The starting design was a 65-residue minibinder, modelled with its first strand running along a strand of its target, the copper chaperone PCu(A)C from Sphingomonadaceae.

Target sequence: MGVAAMALASCSPPKELSVDGAWVRLGAVTGRPAAAYFTVHGGPTPATLISATTDVAIRSEMHETMDKGGMSTMTPLAKVEIPANTDVAFAPGGRHVMLFDMNSGIKPADRVTLTFAFADGTRIINNATVVAAGTPVGK

Starting binder sequence: QRRRLVSKFYEFKVPKGATPEDVVRILAKEPGVKPDRITPMGIEPYPGEDYATALARVAVEEDVQ

Folding the sequences together gives this model.
């Protein structure tokens, strides 16, 4: 009885590598990069995220943040490992994607496209909501 | 052993009215940070607060691993 019921629940579609919750915070002044945030949901096998890019920025770089004594240091990440069945977050205070020289026509509430490239050649495309510079996160 | 310059970004609070020269002066106090390797990348006032947030790119020497 109980095993059969659990088997029916496990007939849900297999989890697959996916990305959601994407948003972009604009820079407030010329020359300051925008930041992209999102969550990668690991599928049944490990994956390696190589890049997150957008056609509305000249260049993008993945970084991780370390806070020390009121100073945040952001160090480049060439790749990010996504363990199987594990969520990997790009969130303020942690990992993020810097977007350099974003098109000046992009405004808060706009949607922009992010393309996530993985080492095995997989590409995932998501829309991200743009928010104003200085928008408080987690408030 | 080979050492390379790596770009890191530093973000920190500064008083309102701080200048790029203030940003360089503050960051130059960090161990291993040299003033001529600091590139200020903007000072953003935070509305409703008495500080701004400075961002700077710094070229730092690190061992290649």
């Amino acid at each position: 009885m109980g095993v059969a019921a659990m088997a029916l629940a496990s007939c849900s579609p297999p989890k697959e590598l996916s990305v959601d919750g994407a948003w972009v915070r604009l820079g407030a002044v010329t020359g300051r990069p925008a930041a992209a945030y999102f969550t990668v949901h690991g599928g049944p096998t490990p994956a390696t995220l190589i890049s997150a890019t957008t056609d509305v920025a000249i260049r993008s770089e993945m970084h991780e943040t370390m806070d020390k004594g009121g100073m945040s240091t952001m160090t480049p990440l060439a790749k990010v490992e996504i363990p199987a069945n594990t969520d990997v977050a790009f969130a303020p205070g942690g990992r993020h994607v810097m977007l350099f020289d974003m098109n000046s026509g992009i405004k808060p509430a706009d949607r922009v496209t992010l393309t996530f490239a993985f080492a095995d050649g997989t590409r995932i495309i998501n829309n991200a909501t743009v928010v104003a510079a200085g928008t408080p996160v987690g408030k | 052993q080979r050492r390379r310059l790596v770009s890191k970004f530093y973000e920190f609070k500064v008083p309102k009215g701080a200048t790029p020269e203030d940003v360089v002066r503050i960051l130059a106090k960090e161990p291993g940070v040299k003033p001529d390797r600091i590139t200020p990348m903007g000072i953003e006032p935070y509305p409703g607060e008495d500080y701004a947030t400075a961002l700077a790119r710094v070229a730092v020497e690190e061992d290649v691993q």

All structures and changes in binding described here were computed, not measured in the lab.

The binder touched two patches. At the first, its F9 and E11 made backbone hydrogen bonds with target M74 and S72, while its Y10, F12, L27 and E30 gathered around target M71. At the second, binder E11, E44, T53 and L55 met the target loop running from A28 to P33. Each round applied mutations to the current lead, the best binder so far.

## Round 1

In the E11M, L55V variant, the predicted hold on the target was far weaker. Binder E11 had formed a salt bridge with target R32, and binder L55, on strand 3, had rested against target R32 and P33. Methionine lacks the charge and valine has less reach, so either may have loosened the grip on the loop.

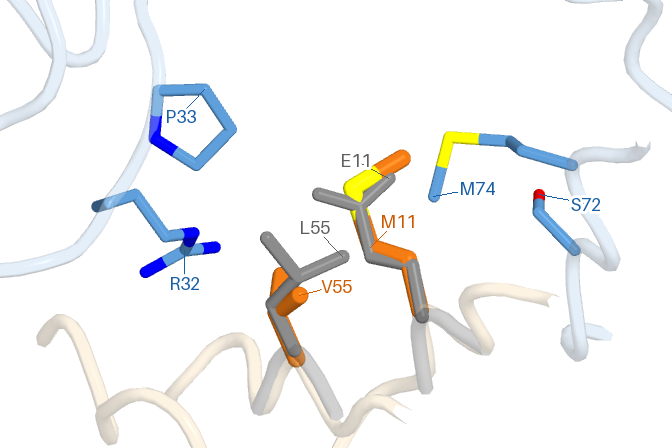
E11M and L55V near target R32, P33, S72 and M74, with old side chains gray, new ones orange and target residues blue. These views use one predicted model apiece and draw its polar contacts as dashes; the discussion ignores those that don't recur across predictions.

## Round 2

Given K8E, E30D and E44Y, the binder was expected to bind far worse. Its K8 had touched target T73, its E30 target M71, and its E44, on strand 2, had paired with target R32. Losing that salt bridge was one possible cause, but no reliable arrangement of the complex emerged.

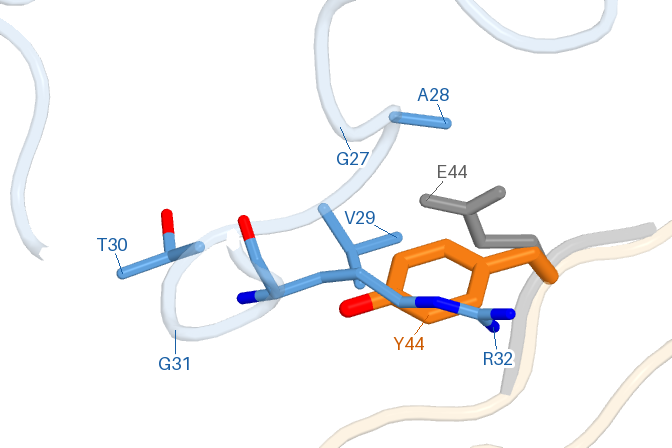
E44Y laid onto the earlier pose, beside target G27 through R32.

## Round 3

When M41Y and E44F entered the current lead, modelled binding declined sharply. Binder M41 had only grazed the target loop, whereas binder E44 had hydrogen-bonded to the backbone of target A28 besides pairing with R32. A phenylalanine side chain can do neither.

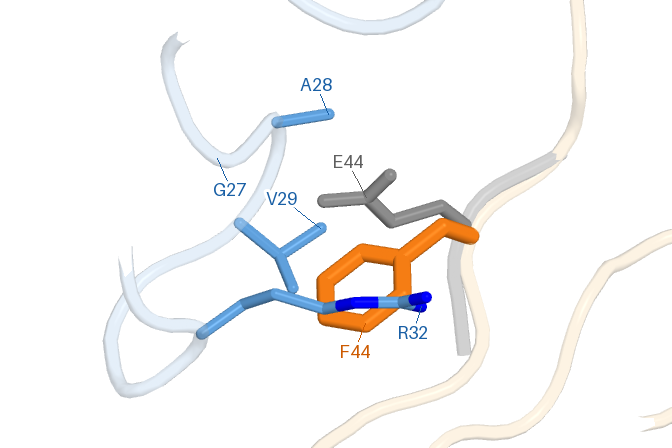
E44F laid onto the earlier pose, near target A28, V29 and R32.

## Round 4

The prediction placed F9L, Y10N and G42V far below the current lead. Binder F9 had nestled against target H63, M74, M98 and F100, and binder Y10 against target M71 and T73. Removing both rings may have thinned this packing, while valine added bulk where binder G42 had skimmed the target loop.

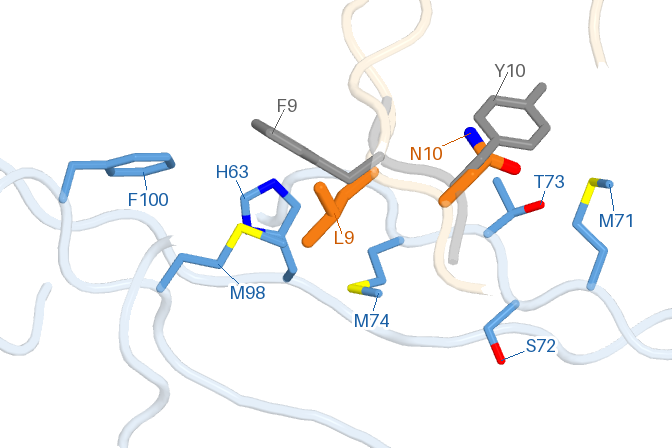
F9L and Y10N on the earlier pose, with target H63, M71, T73, M74, M98 and F100.

## Round 5

With M41D, E44A and L55E, the computed hold was much weaker. Alanine removed the binder's E44 carboxylate, and two acids replaced nonpolar side chains near target R32 and P33. Negative charge placed elsewhere around the arginine was apparently no substitute for the original contacts.

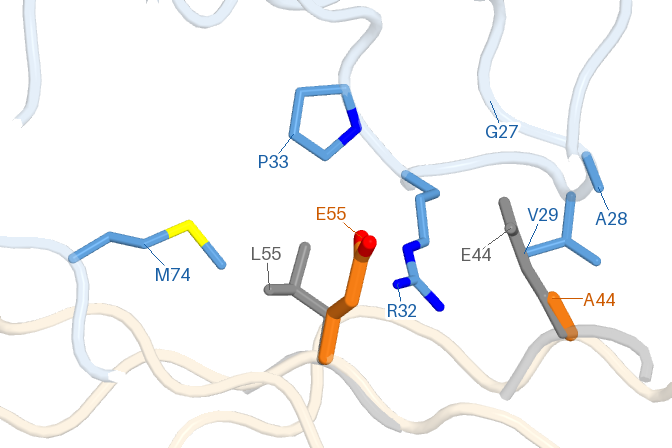
E44A and L55E on the earlier pose, near target A28, V29, R32 and P33.

## Round 6

A binder carrying L27N, A54M and L55I was predicted to bind much worse. Its helix residue L27 had lain against target M71, a nonpolar partner poorly suited to asparagine. The other mutations reshaped strand 3 beside target R32, so the damage could have arisen at either patch.

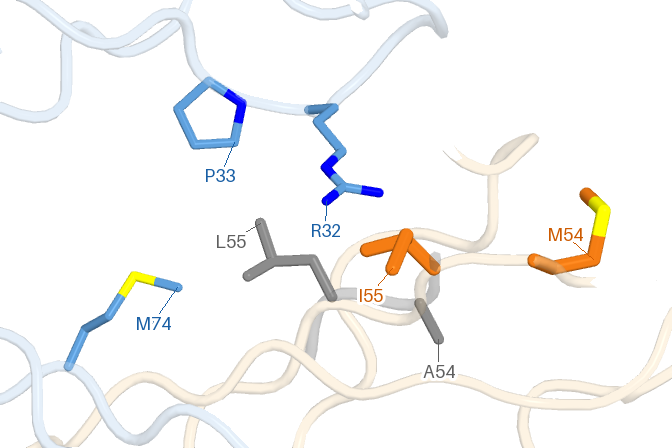
L55I and A54M on the earlier pose, with target R32, P33 and M74.

## Round 7

On introducing Y10E, E44L and T53S, predicted binding fell steeply. The binder gave up a ring against target M71 and T73 and an acid against target R32. Its T53 had bonded to that arginine through the backbone, which serine retains, making T53S the least obvious cause.

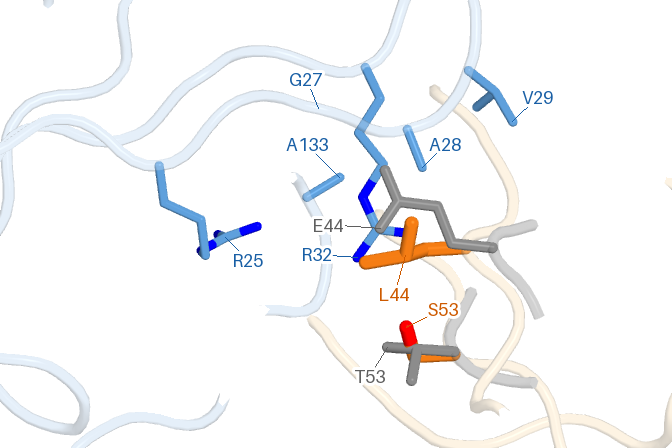
E44L and T53S on the earlier pose, near target A28, V29 and R32.

## Round 8

Computation ranked F12A with E30L far beneath the current lead. Binder F12 and E30 had both bordered target M71. Alanine covers much less of a methionine than an aromatic ring does, a plausible cost, though it could not be separated from that of E30L.

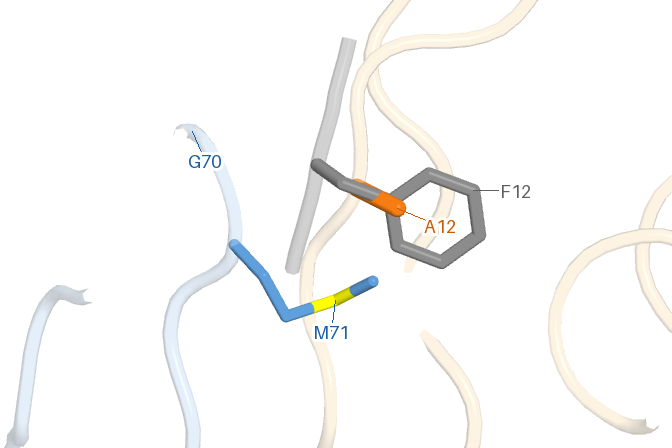
F12A beside target G70 and M71.

## Round 9

In the S7F, F9I, M41N variant, the modelled hold was weaker, and the binder found no dependable placement. Its S7 had merely brushed target P76, and its M41 the target loop. Binder F9 had been much more engaged, and a β-branched isoleucine may have fitted its site poorly.

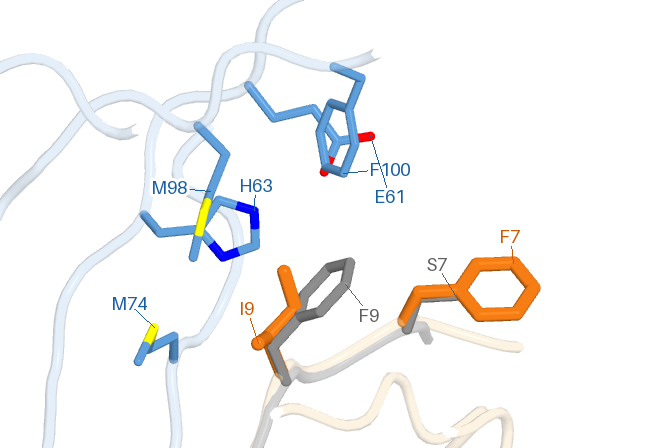
F9I and S7F with target H63, M74, M98 and F100.

## Round 10

Given E44Y and Y46I, the binder was expected to bind far worse. Its loop residue Y46 had made only glancing contact with target P136 and K139. The more evident loss was again the binder's E44, with its polar bonds to target A28 and R32.

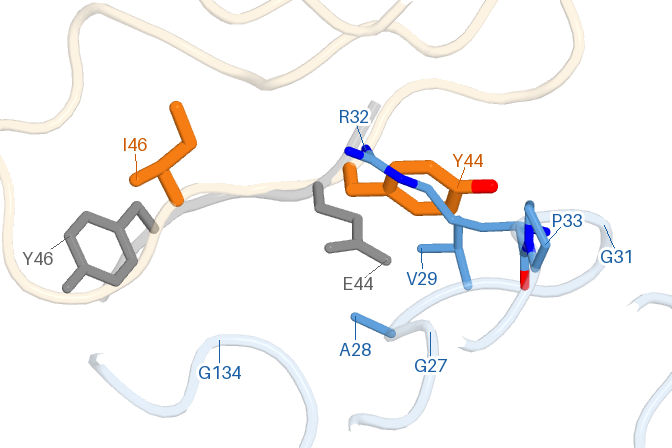
E44Y and Y46I on the earlier pose, near target A28, V29, R32 and P33.

## Round 11

When E30Y, I43L and T53L were introduced, predicted binding declined. Binder Y30 still met target M71, binder L43 remained peripheral, and binder L53 kept the backbone bond to target R32. These contacts explained little, but the binder's unmutated E44 lost its hydrogen bond to target A28, suggesting an indirect effect.

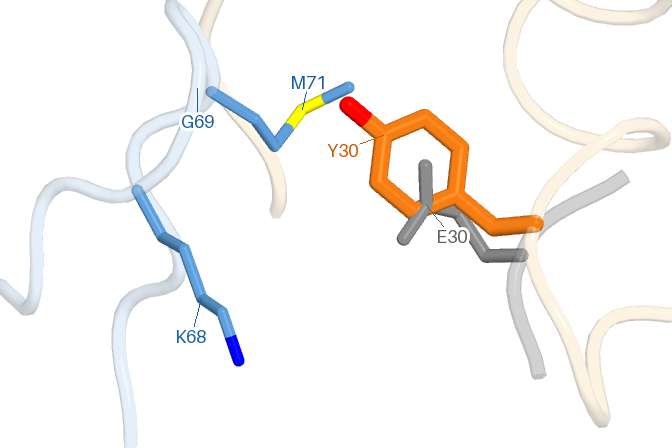
E30Y near target K68, G69 and M71.

## Round 12

The prediction put F9L with M41F below the current lead, still the starting design. Binder L9 kept the old contacts except target F100, which binder F41 now reached along with target R32 and P33. Binder G42 gained a backbone bond to target R32, and binder R57 a salt bridge with target E61, while binder K8 left target T73. The contacts alone did not explain the decline.

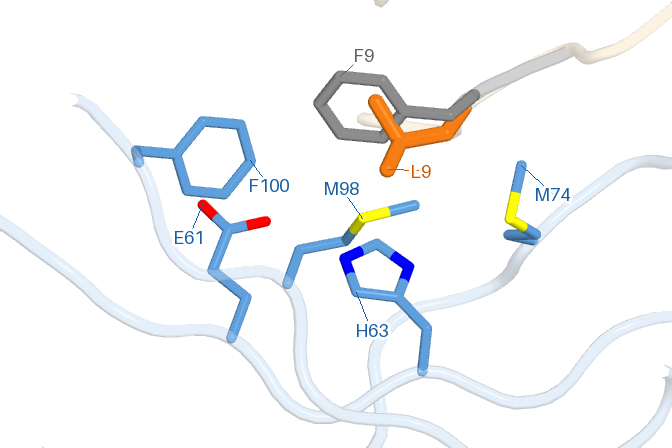
F9L among target E61, H63, M74, M98 and F100.

## Round 13

With F9H and G42K, the computed hold was far weaker. Histidine brought a polar ring to the largely nonpolar site around target M74, M98 and F100. Lysine put a positive charge where binder G42 had approached target R32. Either mismatch could have been responsible.

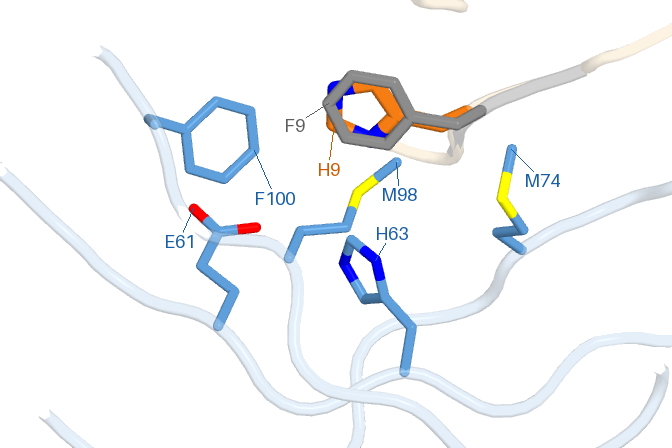
F9H among target H63, M74, M98 and F100.

## Round 14

Given F9L and E11Q, the binder was predicted to bind better, and this variant became the current lead. Both backbone bonds along strand 1 survived. Binder L9 stayed against target H63, M74 and M98, leaving target F100 to binder M41. The binder's neutral Q11 hydrogen-bonded to target R32 in place of the salt bridge.

Binder E44 also lost its salt bridge to that arginine, so these charge pairs were evidently dispensable here. Binder G42 and R57 gained the same bonds as in round 12. Since both rounds shared F9L, the accompanying mutation made the difference, though whether E11Q helped or M41F hurt remained open.

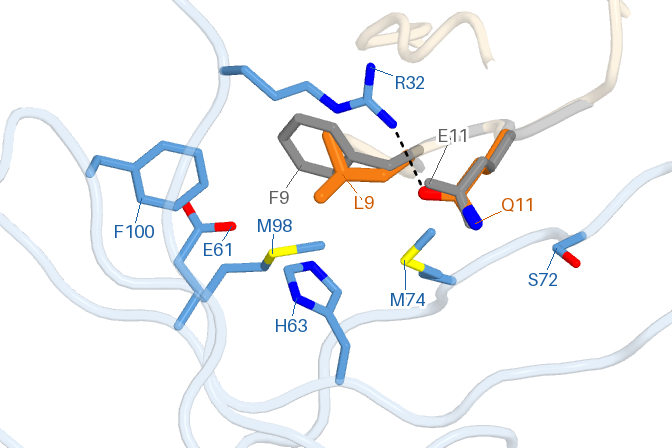
F9L and E11Q with target R32, H63, S72, M74, M98 and F100.

## Round 15

When P15K, P35S and E44W were added to the new lead, modelled binding dropped sharply, leaving no trustworthy pose. Binder E44 had still been bonded to the backbone of target A28. Neither proline had steadily touched the target, but prolines stiffen loops, so their loss may have affected the binder's own shape.

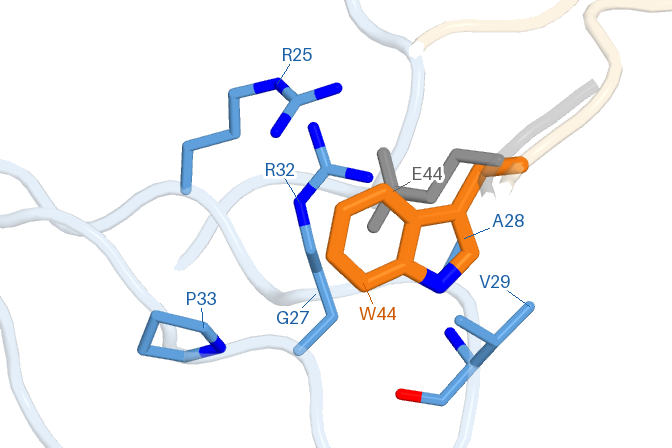
E44W on the earlier pose, near target A28, V29, R32 and P33.

## Round 16

Computation placed P15K, E44W and Y46N far above the current lead, and all three were carried forward. Binder W44 gave up the bond to target A28 and spread across target V29, G31, R32 and P33. Binder N46 hydrogen-bonded to target R32, whereas the tyrosine had only grazed target P136. Binder K15 made no lasting contact.

Nearby, binder P45 and P47 settled against target V29. Binder Q11, G42 and T53 lost their hydrogen bonds to target R32, with T53 now leaning on it instead. Broad packing plus one new polar bond apparently suited this loop. Round 15 had also contained P15K and E44W, so the reversal came from adding Y46N, keeping the binder's P35, or both.

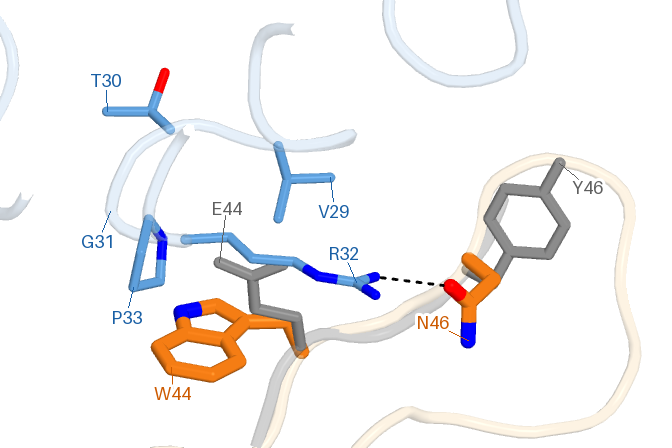
E44W and Y46N beside target V29 through P33, with the old binder laid onto the new pose.

## Round 17

In the L9T, R57H variant, the predicted hold was much weaker. Threonine offers less nonpolar surface than binder L9 had presented to target H63 and M74. Binder R57, on strand 3, had paired with target E61 despite lying near the positive target R59, and a shorter, mostly neutral histidine probably could not keep that bridge.

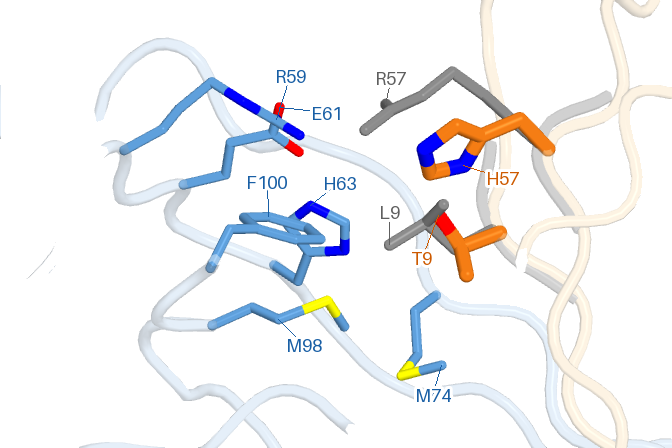
L9T and R57H with target R59, E61, H63 and M74.

## Round 18

With L9F and W44F, the binder was expected to bind far worse. Its F9 reached target M98 and F100 again, while its M41 lost contact with the latter. Its smaller F44 kept target V29 and R32 but not G31 or P33. Binder P45 also left target V29, and binder Q11 replaced N46 in bonding to target R32. Reduced coverage of the loop was a plausible cause, though neither mutation was tested alone.

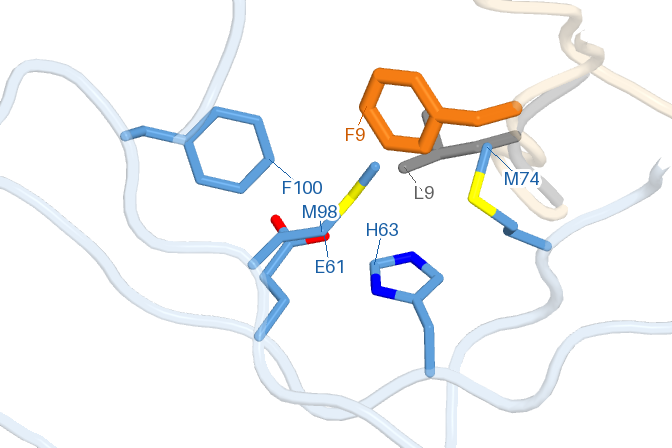
L9F among target H63, M74, M98 and F100.

## What the predictions favored

The best design came from round 16. It carried F9L, E11Q, P15K, E44W and Y46N, and was predicted to bind far better than the start, with a confidently modelled interface.

Final binder sequence: QRRRLVSKLYQFKVKKGATPEDVVRILAKEPGVKPDRITPMGIWPNPGEDYATALARVAVEEDVQ

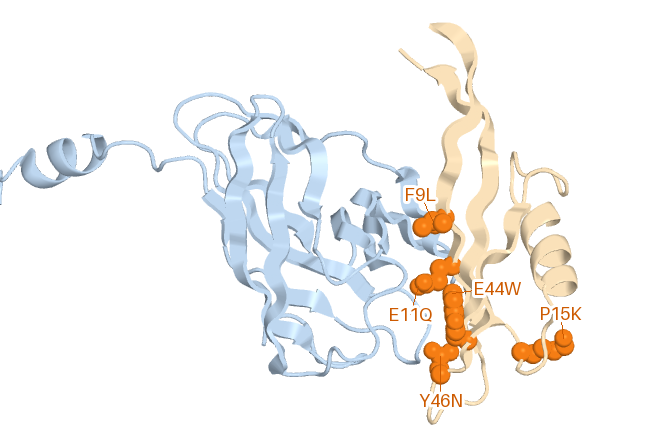
The final complex, with the target pale blue, the binder pale orange and side chains that differ from the start as orange spheres.

Along the target's strand, the predictions favored backbone pairing from binder positions 9 and 11 to target M74 and S72. Leucine and glutamine served there together, with binder M41 covering target F100. Binder Y10, F12, L27 and E30 remained around target M71, and binder R57 supplied a positive partner for target E61. At the target loop, the favored combination was a broad tryptophan at binder position 44 and a hydrogen-bonding asparagine at 46, supported by packing from binder P45, P47, T53 and L55.

Because mutations always came in groups, the cautions are inferences. The predictions disfavored variants that put polar residues at binder position 9, stripped nonpolar side chains from around target M71, or replaced binder E44 without supplying both the tryptophan and its neighboring asparagine.